# Nanobody substitutions against a plasmid stabilisation system protein

A phenylalanine projecting from a helix lay at the heart of the site on this target, a plasmid stabilisation system protein from Pseudomonadota. Binding was never measured; all structures and outcomes here are a model's predictions.

Target: MPQIIYTQRITEDFQRLQGFLNETAPHKTAEAMQAIFDKIDMLLTLPKIGRAVPNDTLPNLRQLTIKWGKYGYVALYSYDEAEDLIVMETIRHARELEPEFLRSRNQDEN

Starting nanobody: QVQLQESGGGLVQAGGSLRLSCAASGSKGSFGIMGWYRQAPGKQREFVAISTRSSTFYAGSVKGRFTISRDNAKNTVYLQMNSLEPEDTAVYYCNVIYKDKFYWGQGTQVTVSA

The predicted pose of the binder on its target:
């Protein structure tokens, strides 16, 4: 089974998403978190279930869609087959903008 | 009904260690998502560490210093806290997510003196 590790970015994303739900729909926060982690748990047996996402900076990037509510969440992860390693890179609500590092920093510039 | 009982808090000097425990009951099996949150005076409650059936993850401020672990046979989750800093002073809450609801313990105070 692959090892799953989390970046600092996705931990900050979790804090932001949980904070938003706690302010706007507090009774739904647990349900959303459950849906997110249940979907991430599927990567232990189906590490390639996410759609491949071309990216010059982050090879092997994949997109995992988490169904919840009307729009759900989108998580990005990489899967290194040689190391059997999954890195959870970021998560957002589907209505949020994509992270800037995917849009404005696809090149090898800083 | 789900019930959580925390233990292990206390006063410790900076650089020291504490181990928190939380026994959970009231489900027919092991809990899938267990974790630790904390709330410092005047701040919002923040996650510290979460253990799922598949993995663990940590808030950046504690990564490398804290370790979450669990004993599924006892429905118990632990937080080993090493290299404690005064900024870690907070009430620490055990948490489970069960059937789409949060369940919380009463909290245990951790105080780290300079």

Numbering is sequential along each chain, not by an antibody scheme. In the starting design, the first lead, binder Ile33, Ile50, Thr52 and Phe57 surrounded that phenylalanine, target Phe37. CDR2 also reached target Asp41, while CDR3 lay along target Thr29 to Gln34.

## Trial 1

Gly32Arg with Thr52Ser made the nanobody less likely to bind, by the model. In CDR1, Arg32 formed a salt bridge with target Asp38, where glycine had no lasting contact. In CDR2, Ser52 traded packing against target Phe37 for a hydrogen bond to Asp41. These plausible contacts did not explain the decline.

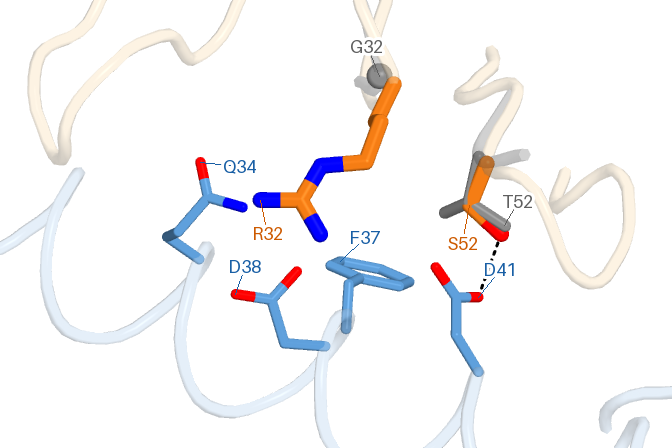
Gly32Arg and Thr52Ser near target Phe37, Asp38 and Asp41, with old side chains gray, new ones orange and target residues blue. Each close-up shows one of several predicted models, with close polar atoms joined by dashes; some don't hold up in repeat predictions, and the text doesn't count them.

## Trial 2

With Phe57Val, Tyr98Arg and Asp100Lys, the model found binding far less likely and could not place the nanobody reliably. Binder Phe57 had nestled among target Tyr6, Phe14 and Phe37, an aromatic cluster that valine may be too small to fill. In CDR3, Tyr98 had grazed target Gln34, and Asp100 had rested against Glu31.

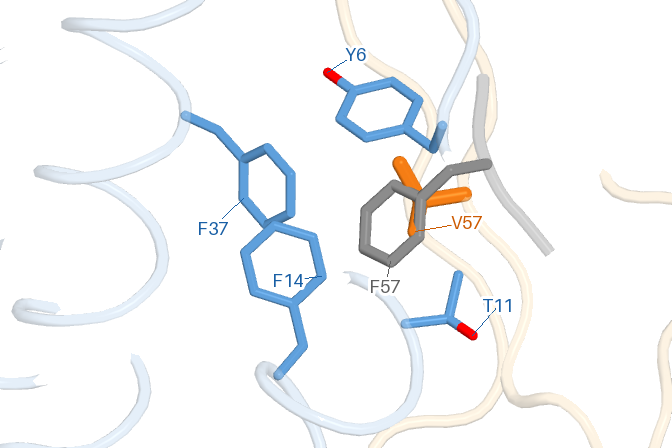
Phe57Val beside target Tyr6, Thr11, Phe14 and Phe37.

## Trial 3

Ile50Arg plus Ser54Asn left predicted binding far less likely, with no dependable pose. Binder Ile50 had touched target Phe37, and Ser54 had hydrogen-bonded to target Asp41 beside Leu44. Burying a charge against the ring, or crowding the serine's niche, could have been responsible.

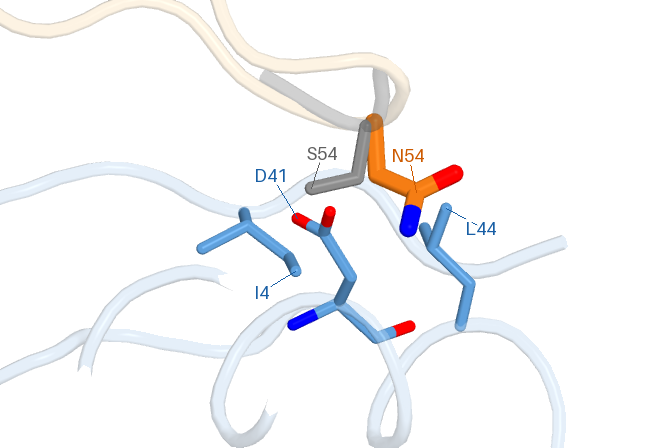
Ser54Asn, overlaid on the earlier pose, near target Ile4, Asp41 and Leu44.

## Trial 4

The Ile33Arg and Phe102Arg variant was far less likely to bind, by the model, and its placement was uncertain. Binder Ile33 had covered target Gln34 and Phe37, and Phe102 had covered target Thr29 and Ala30. Charged arginines probably replaced this hydrophobic packing poorly.

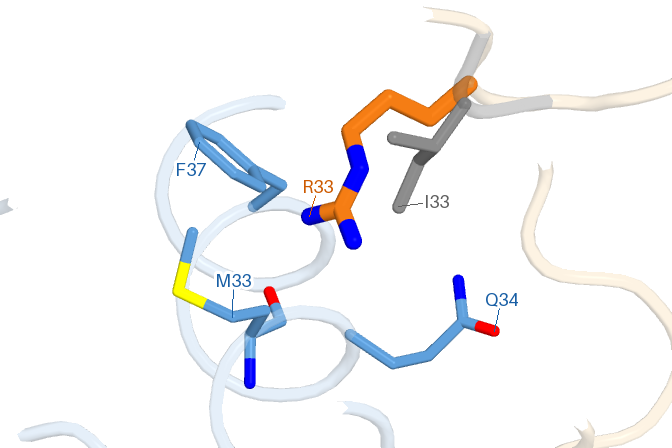
Ile33Arg, overlaid on the earlier pose, near target Met33, Gln34 and Phe37.

## Trial 5

Thr52Ser, Thr56Ile and Phe102Met together raised the predicted likelihood of binding, and this variant became the current lead. Binder Ser52 again exchanged target Phe37 for a hydrogen bond to Asp41, and Ile56 lost threonine's faint contact with target Tyr6. Flexible Met102 lay along target Ala30, Glu31 and Gln34, where phenylalanine had met Thr29 and Ala30.

The pose also shifted. Binder Tyr37 left target Gln18 for Ala30, binder Ile33 and Gln44 gained target Asp38 and Asn22 respectively, and binder Phe47 left target Thr11. No single substitution could be credited.

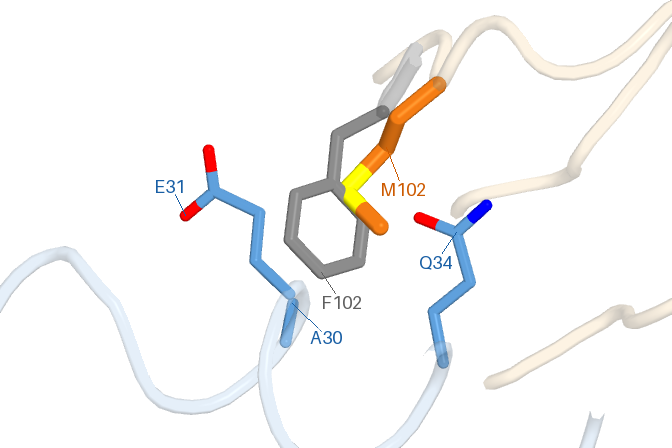
Phe102Met near target Ala30, Glu31 and Gln34, with the old binder overlaid on the new pose.

## Trial 6

By the model, Ile50Val with Met102Leu was less likely to bind than the current lead. Binder Val50 still met target Phe37, but Leu102 kept only target Ala30, losing Glu31 and Gln34. Branched leucine may have followed the helix less well than methionine, though the smaller valine could also have mattered.

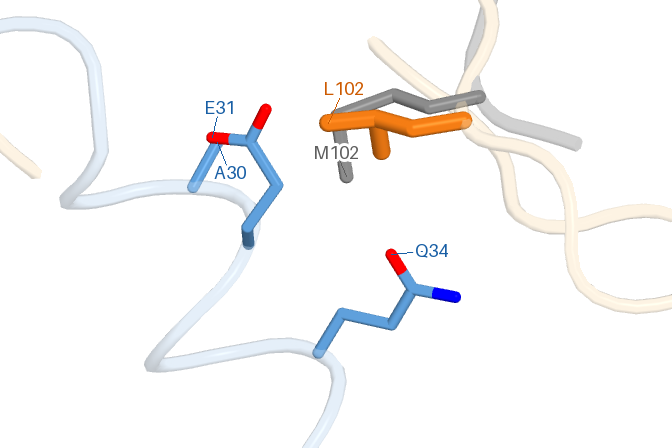
Met102Leu beside target Ala30, Glu31 and Gln34.

## Trial 7

Predicted binding became far less likely with Ser52Thr, Phe57Trp and Asn95Tyr, and no trustworthy complex emerged. Binder Ser52 had bonded to target Asp41, Phe57 had fitted among target Tyr6, Thr11, Phe14 and Phe37, and Asn95 had brushed target Ala30. Since the starting design accommodated Thr52, crowding by either new aromatic side chain seemed the likelier cause.

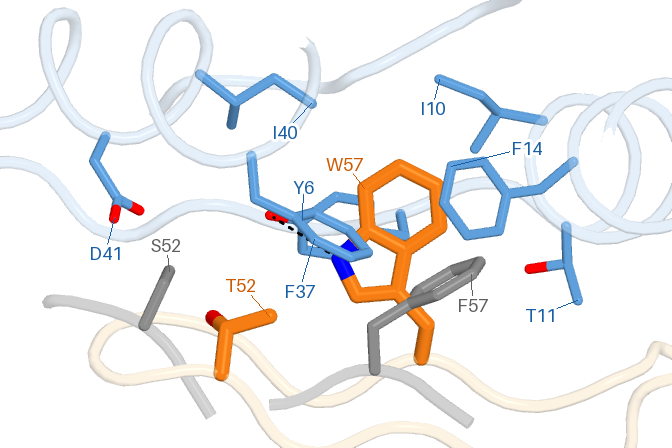
Phe57Trp and Ser52Thr near target Tyr6, Phe14, Phe37 and Asp41.

## Trial 8

Ser54Ala, Phe57Tyr and Ile97Leu lowered the modelled likelihood of binding. Binder Ala54 kept the backbone hydrogen bond to target Asp41 but lacked serine's hydroxyl bond. Tyr57 retained target Phe14 and Phe37 while exchanging Tyr6 and Thr11 for Met33, and Leu97 drew back from target Gln34. New contacts elsewhere, including a hydrogen bond from binder Asn95 to Gln34, apparently did not compensate.

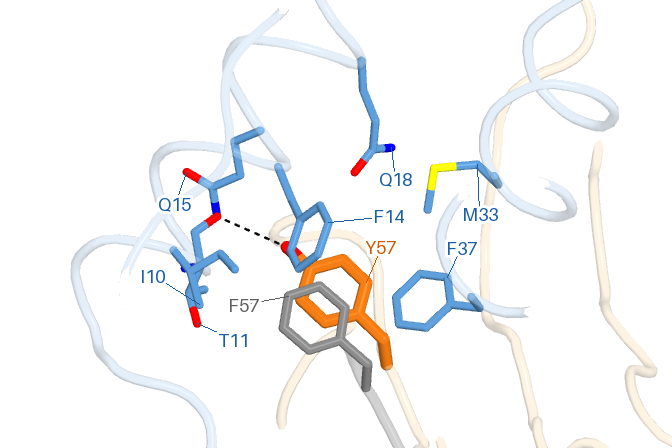
Phe57Tyr among target Thr11, Phe14, Met33 and Phe37.

## Trial 9

Lys28Asn and Tyr58Phe left the predicted chance of binding essentially unchanged, and the current lead stood. Neither residue at binder position 28 held a target contact, and either ring at 58 only skimmed target Thr11. The lost charge and hydroxyl therefore seemed peripheral.

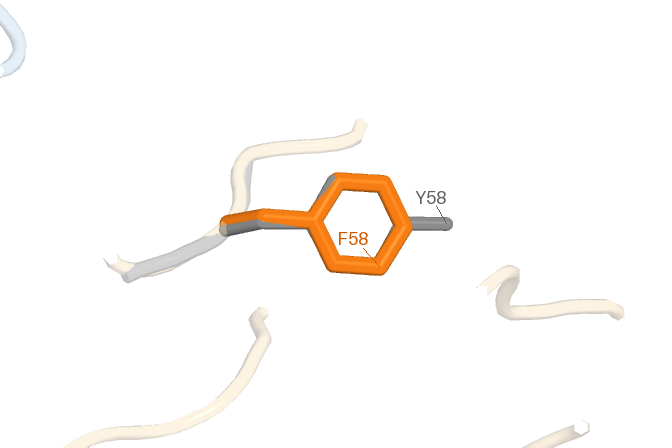
Tyr58Phe, with no target residue near enough to draw.

## Trial 10

The model rated Ile33Tyr with Ser54Leu far less likely to bind and settled on no clear pose. Binder Ile33 had lain against target Gln34, Phe37 and Asp38, where tyrosine may have been too bulky. Ser54 had sat by target Ile4 and Leu44, holding Asp41 through both backbone and hydroxyl; leucine removed that hydroxyl and needed more room.

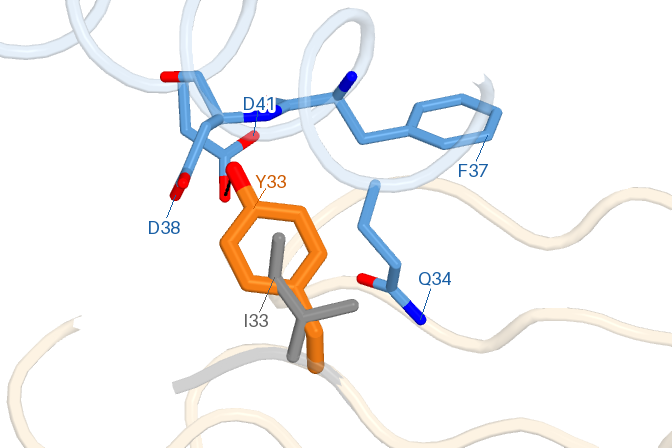
Ile33Tyr beside target Gln34, Phe37, Asp38 and Asp41.

## Trial 11

Gly32Arg with Tyr58Phe made binding more likely, by the model, and both entered the current lead. Binder Arg32 paired with target Asp38, which glycine had not engaged, while Phe58 still only grazed target Thr11. Given trial 9, the salt bridge was the probable contributor, although it was never tested alone. The same bridge accompanied a decline in trial 1, so its value may have depended on the surrounding interface.

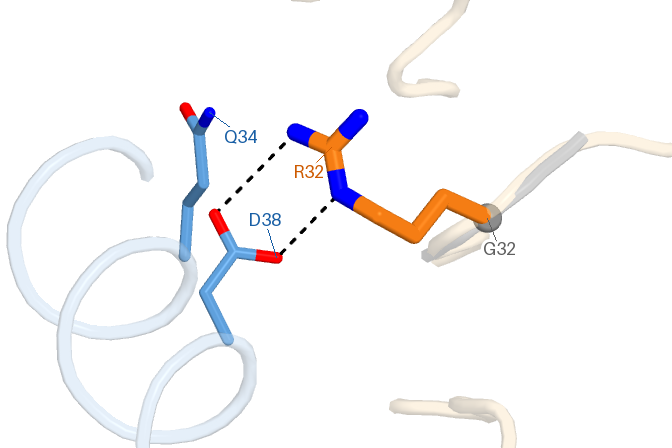
Gly32Arg near target Gln34 and Asp38.

## Trial 12

After Ser55Thr and Ile97Gly, the nanobody was predicted to be less likely to bind. Binder Thr55 stayed against target Tyr6 and Phe37 but lost serine's hydrogen bond to Tyr6, perhaps because its methyl group reoriented the hydroxyl. Gly97, lacking a side chain, gave up most of the packing against target Gln34.

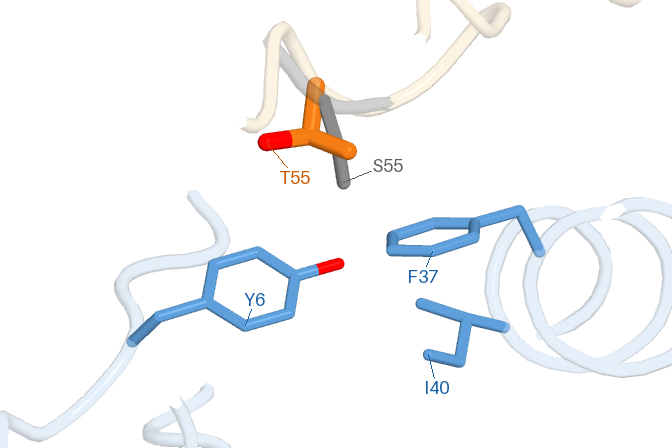
Ser55Thr beside target Tyr6, Phe37 and Ile40.

## Trial 13

Phe57Tyr with Ile97Leu made binding far less likely in the model. Binder Tyr57 kept target Phe14 and Phe37 but again lost Tyr6 and Thr11, whereas Leu97 maintained contact with target Gln34. Binder Phe47 also lost its backbone hydrogen bond with target Gln18, and Arg53 its packing against target Asp41. The added hydroxyl may have suited the largely nonpolar cluster poorly, but Tyr57 was never tried without Leu97.

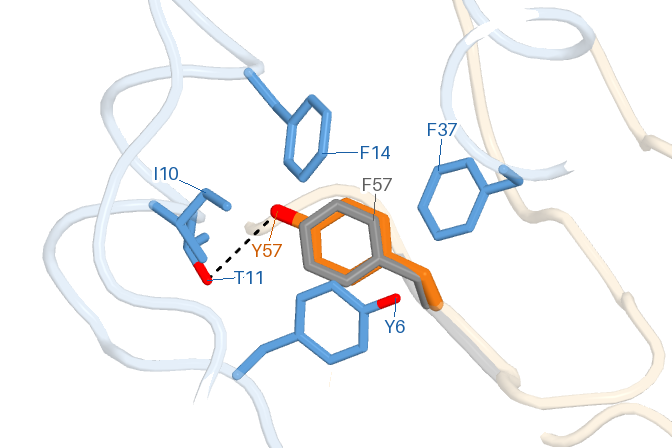
Phe57Tyr beside target Tyr6, Thr11, Phe14 and Phe37.

## Trial 14

The computed likelihood of binding fell steeply with Phe57Ser and Met102His, leaving the pose unresolved. Serine removed the binder's ring from the target's aromatic cluster, and histidine put a stiffer, polar group where methionine had followed target Ala30, Glu31 and Gln34. Either could have undermined the packing.

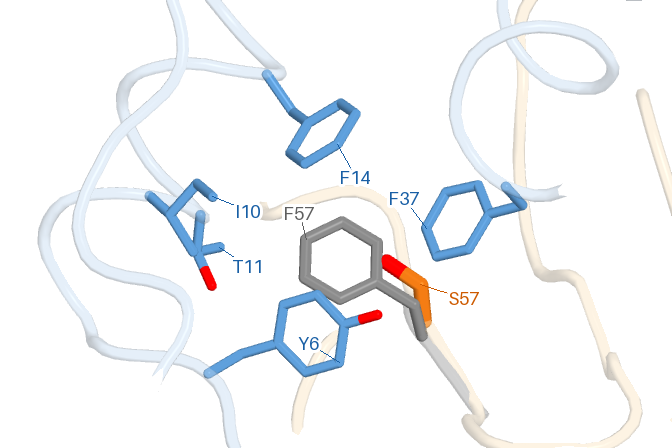
Phe57Ser, overlaid on the earlier pose, near target Tyr6, Phe14 and Phe37.

## Trial 15

Ile50Met and Ser54Ile gave a variant far less likely to bind, by the model, with no credible placement. Methionine lengthened the side chain facing target Phe37. Isoleucine, like leucine earlier, replaced a compact hydrogen-bond donor to target Asp41 with nonpolar bulk, probably a poor neighbour for a carboxylate.

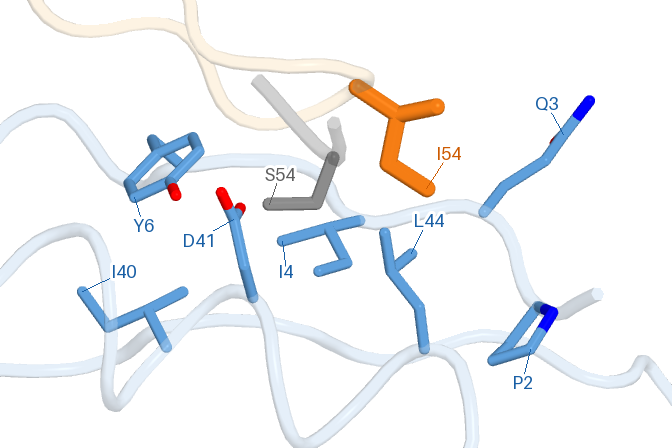
Ser54Ile near target Ile4, Tyr6, Asp41 and Leu44.

## Trial 16

With Ser52Asn and Arg53Tyr, modelled binding was far less likely, and no convincing arrangement appeared. Binder Ser52 and the backbone of Arg53 had both hydrogen-bonded to target Asp41, with Arg53 also leaning on target Leu44. A larger amide or a rigid ring may have distorted this CDR2 turn.

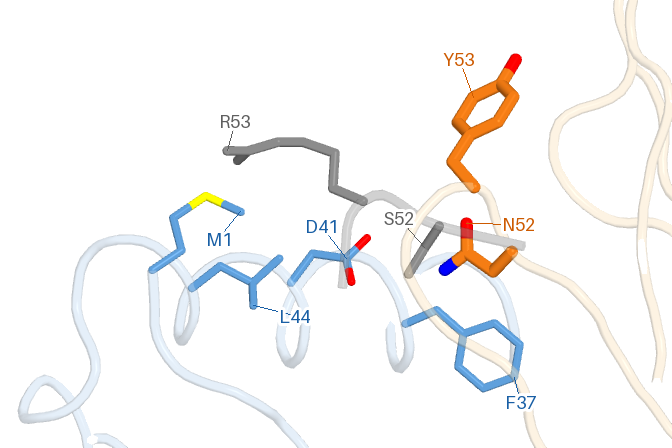
Ser52Asn and Arg53Tyr near target Met1, Phe37, Asp41 and Leu44.

## The final design

The best design came from trial 11 and was far more likely to bind than the start, by the model. It carried Gly32Arg, Thr52Ser, Thr56Ile, Tyr58Phe and Phe102Met.

Final nanobody: QVQLQESGGGLVQAGGSLRLSCAASGSKGSFRIMGWYRQAPGKQREFVAISSRSSIFFAGSVKGRFTISRDNAKNTVYLQMNSLEPEDTAVYYCNVIYKDKMYWGQGTQVTVSA

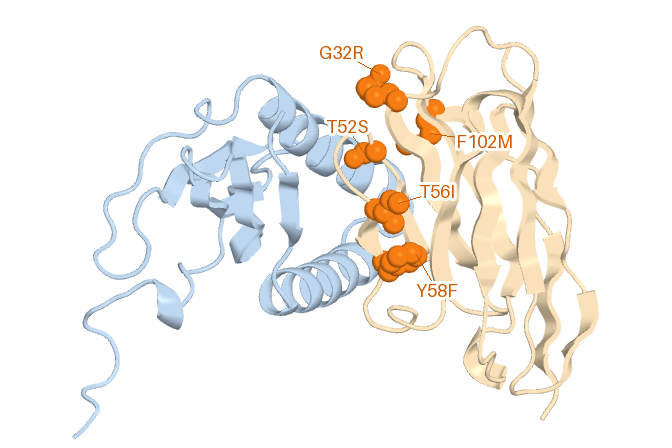
The final complex, with the target pale blue, the binder pale orange and side chains that differ from the start as orange spheres.

## What the predictions favoured

Because substitutions always came in groups, preferences at single positions are inferences. The predictions favoured hydrophobic cover for target Phe37 from binder Ile33, Ile50 and Phe57, with the last also reaching target Tyr6 and Phe14. Around target Asp41, they favoured small hydrogen-bond donors, Ser52 and Ser54, supported by the Arg53 backbone, with neighbouring Ser55 bonding to target Tyr6. Binder Ile97 and flexible Met102 suited the helix around target Gln34, and in this setting Arg32 complemented target Asp38.

The modelled results argued against arginine at the binder's packing positions 33, 50 and 102, anything larger than serine at 54, and smaller, bulkier or more polar replacements for Phe57.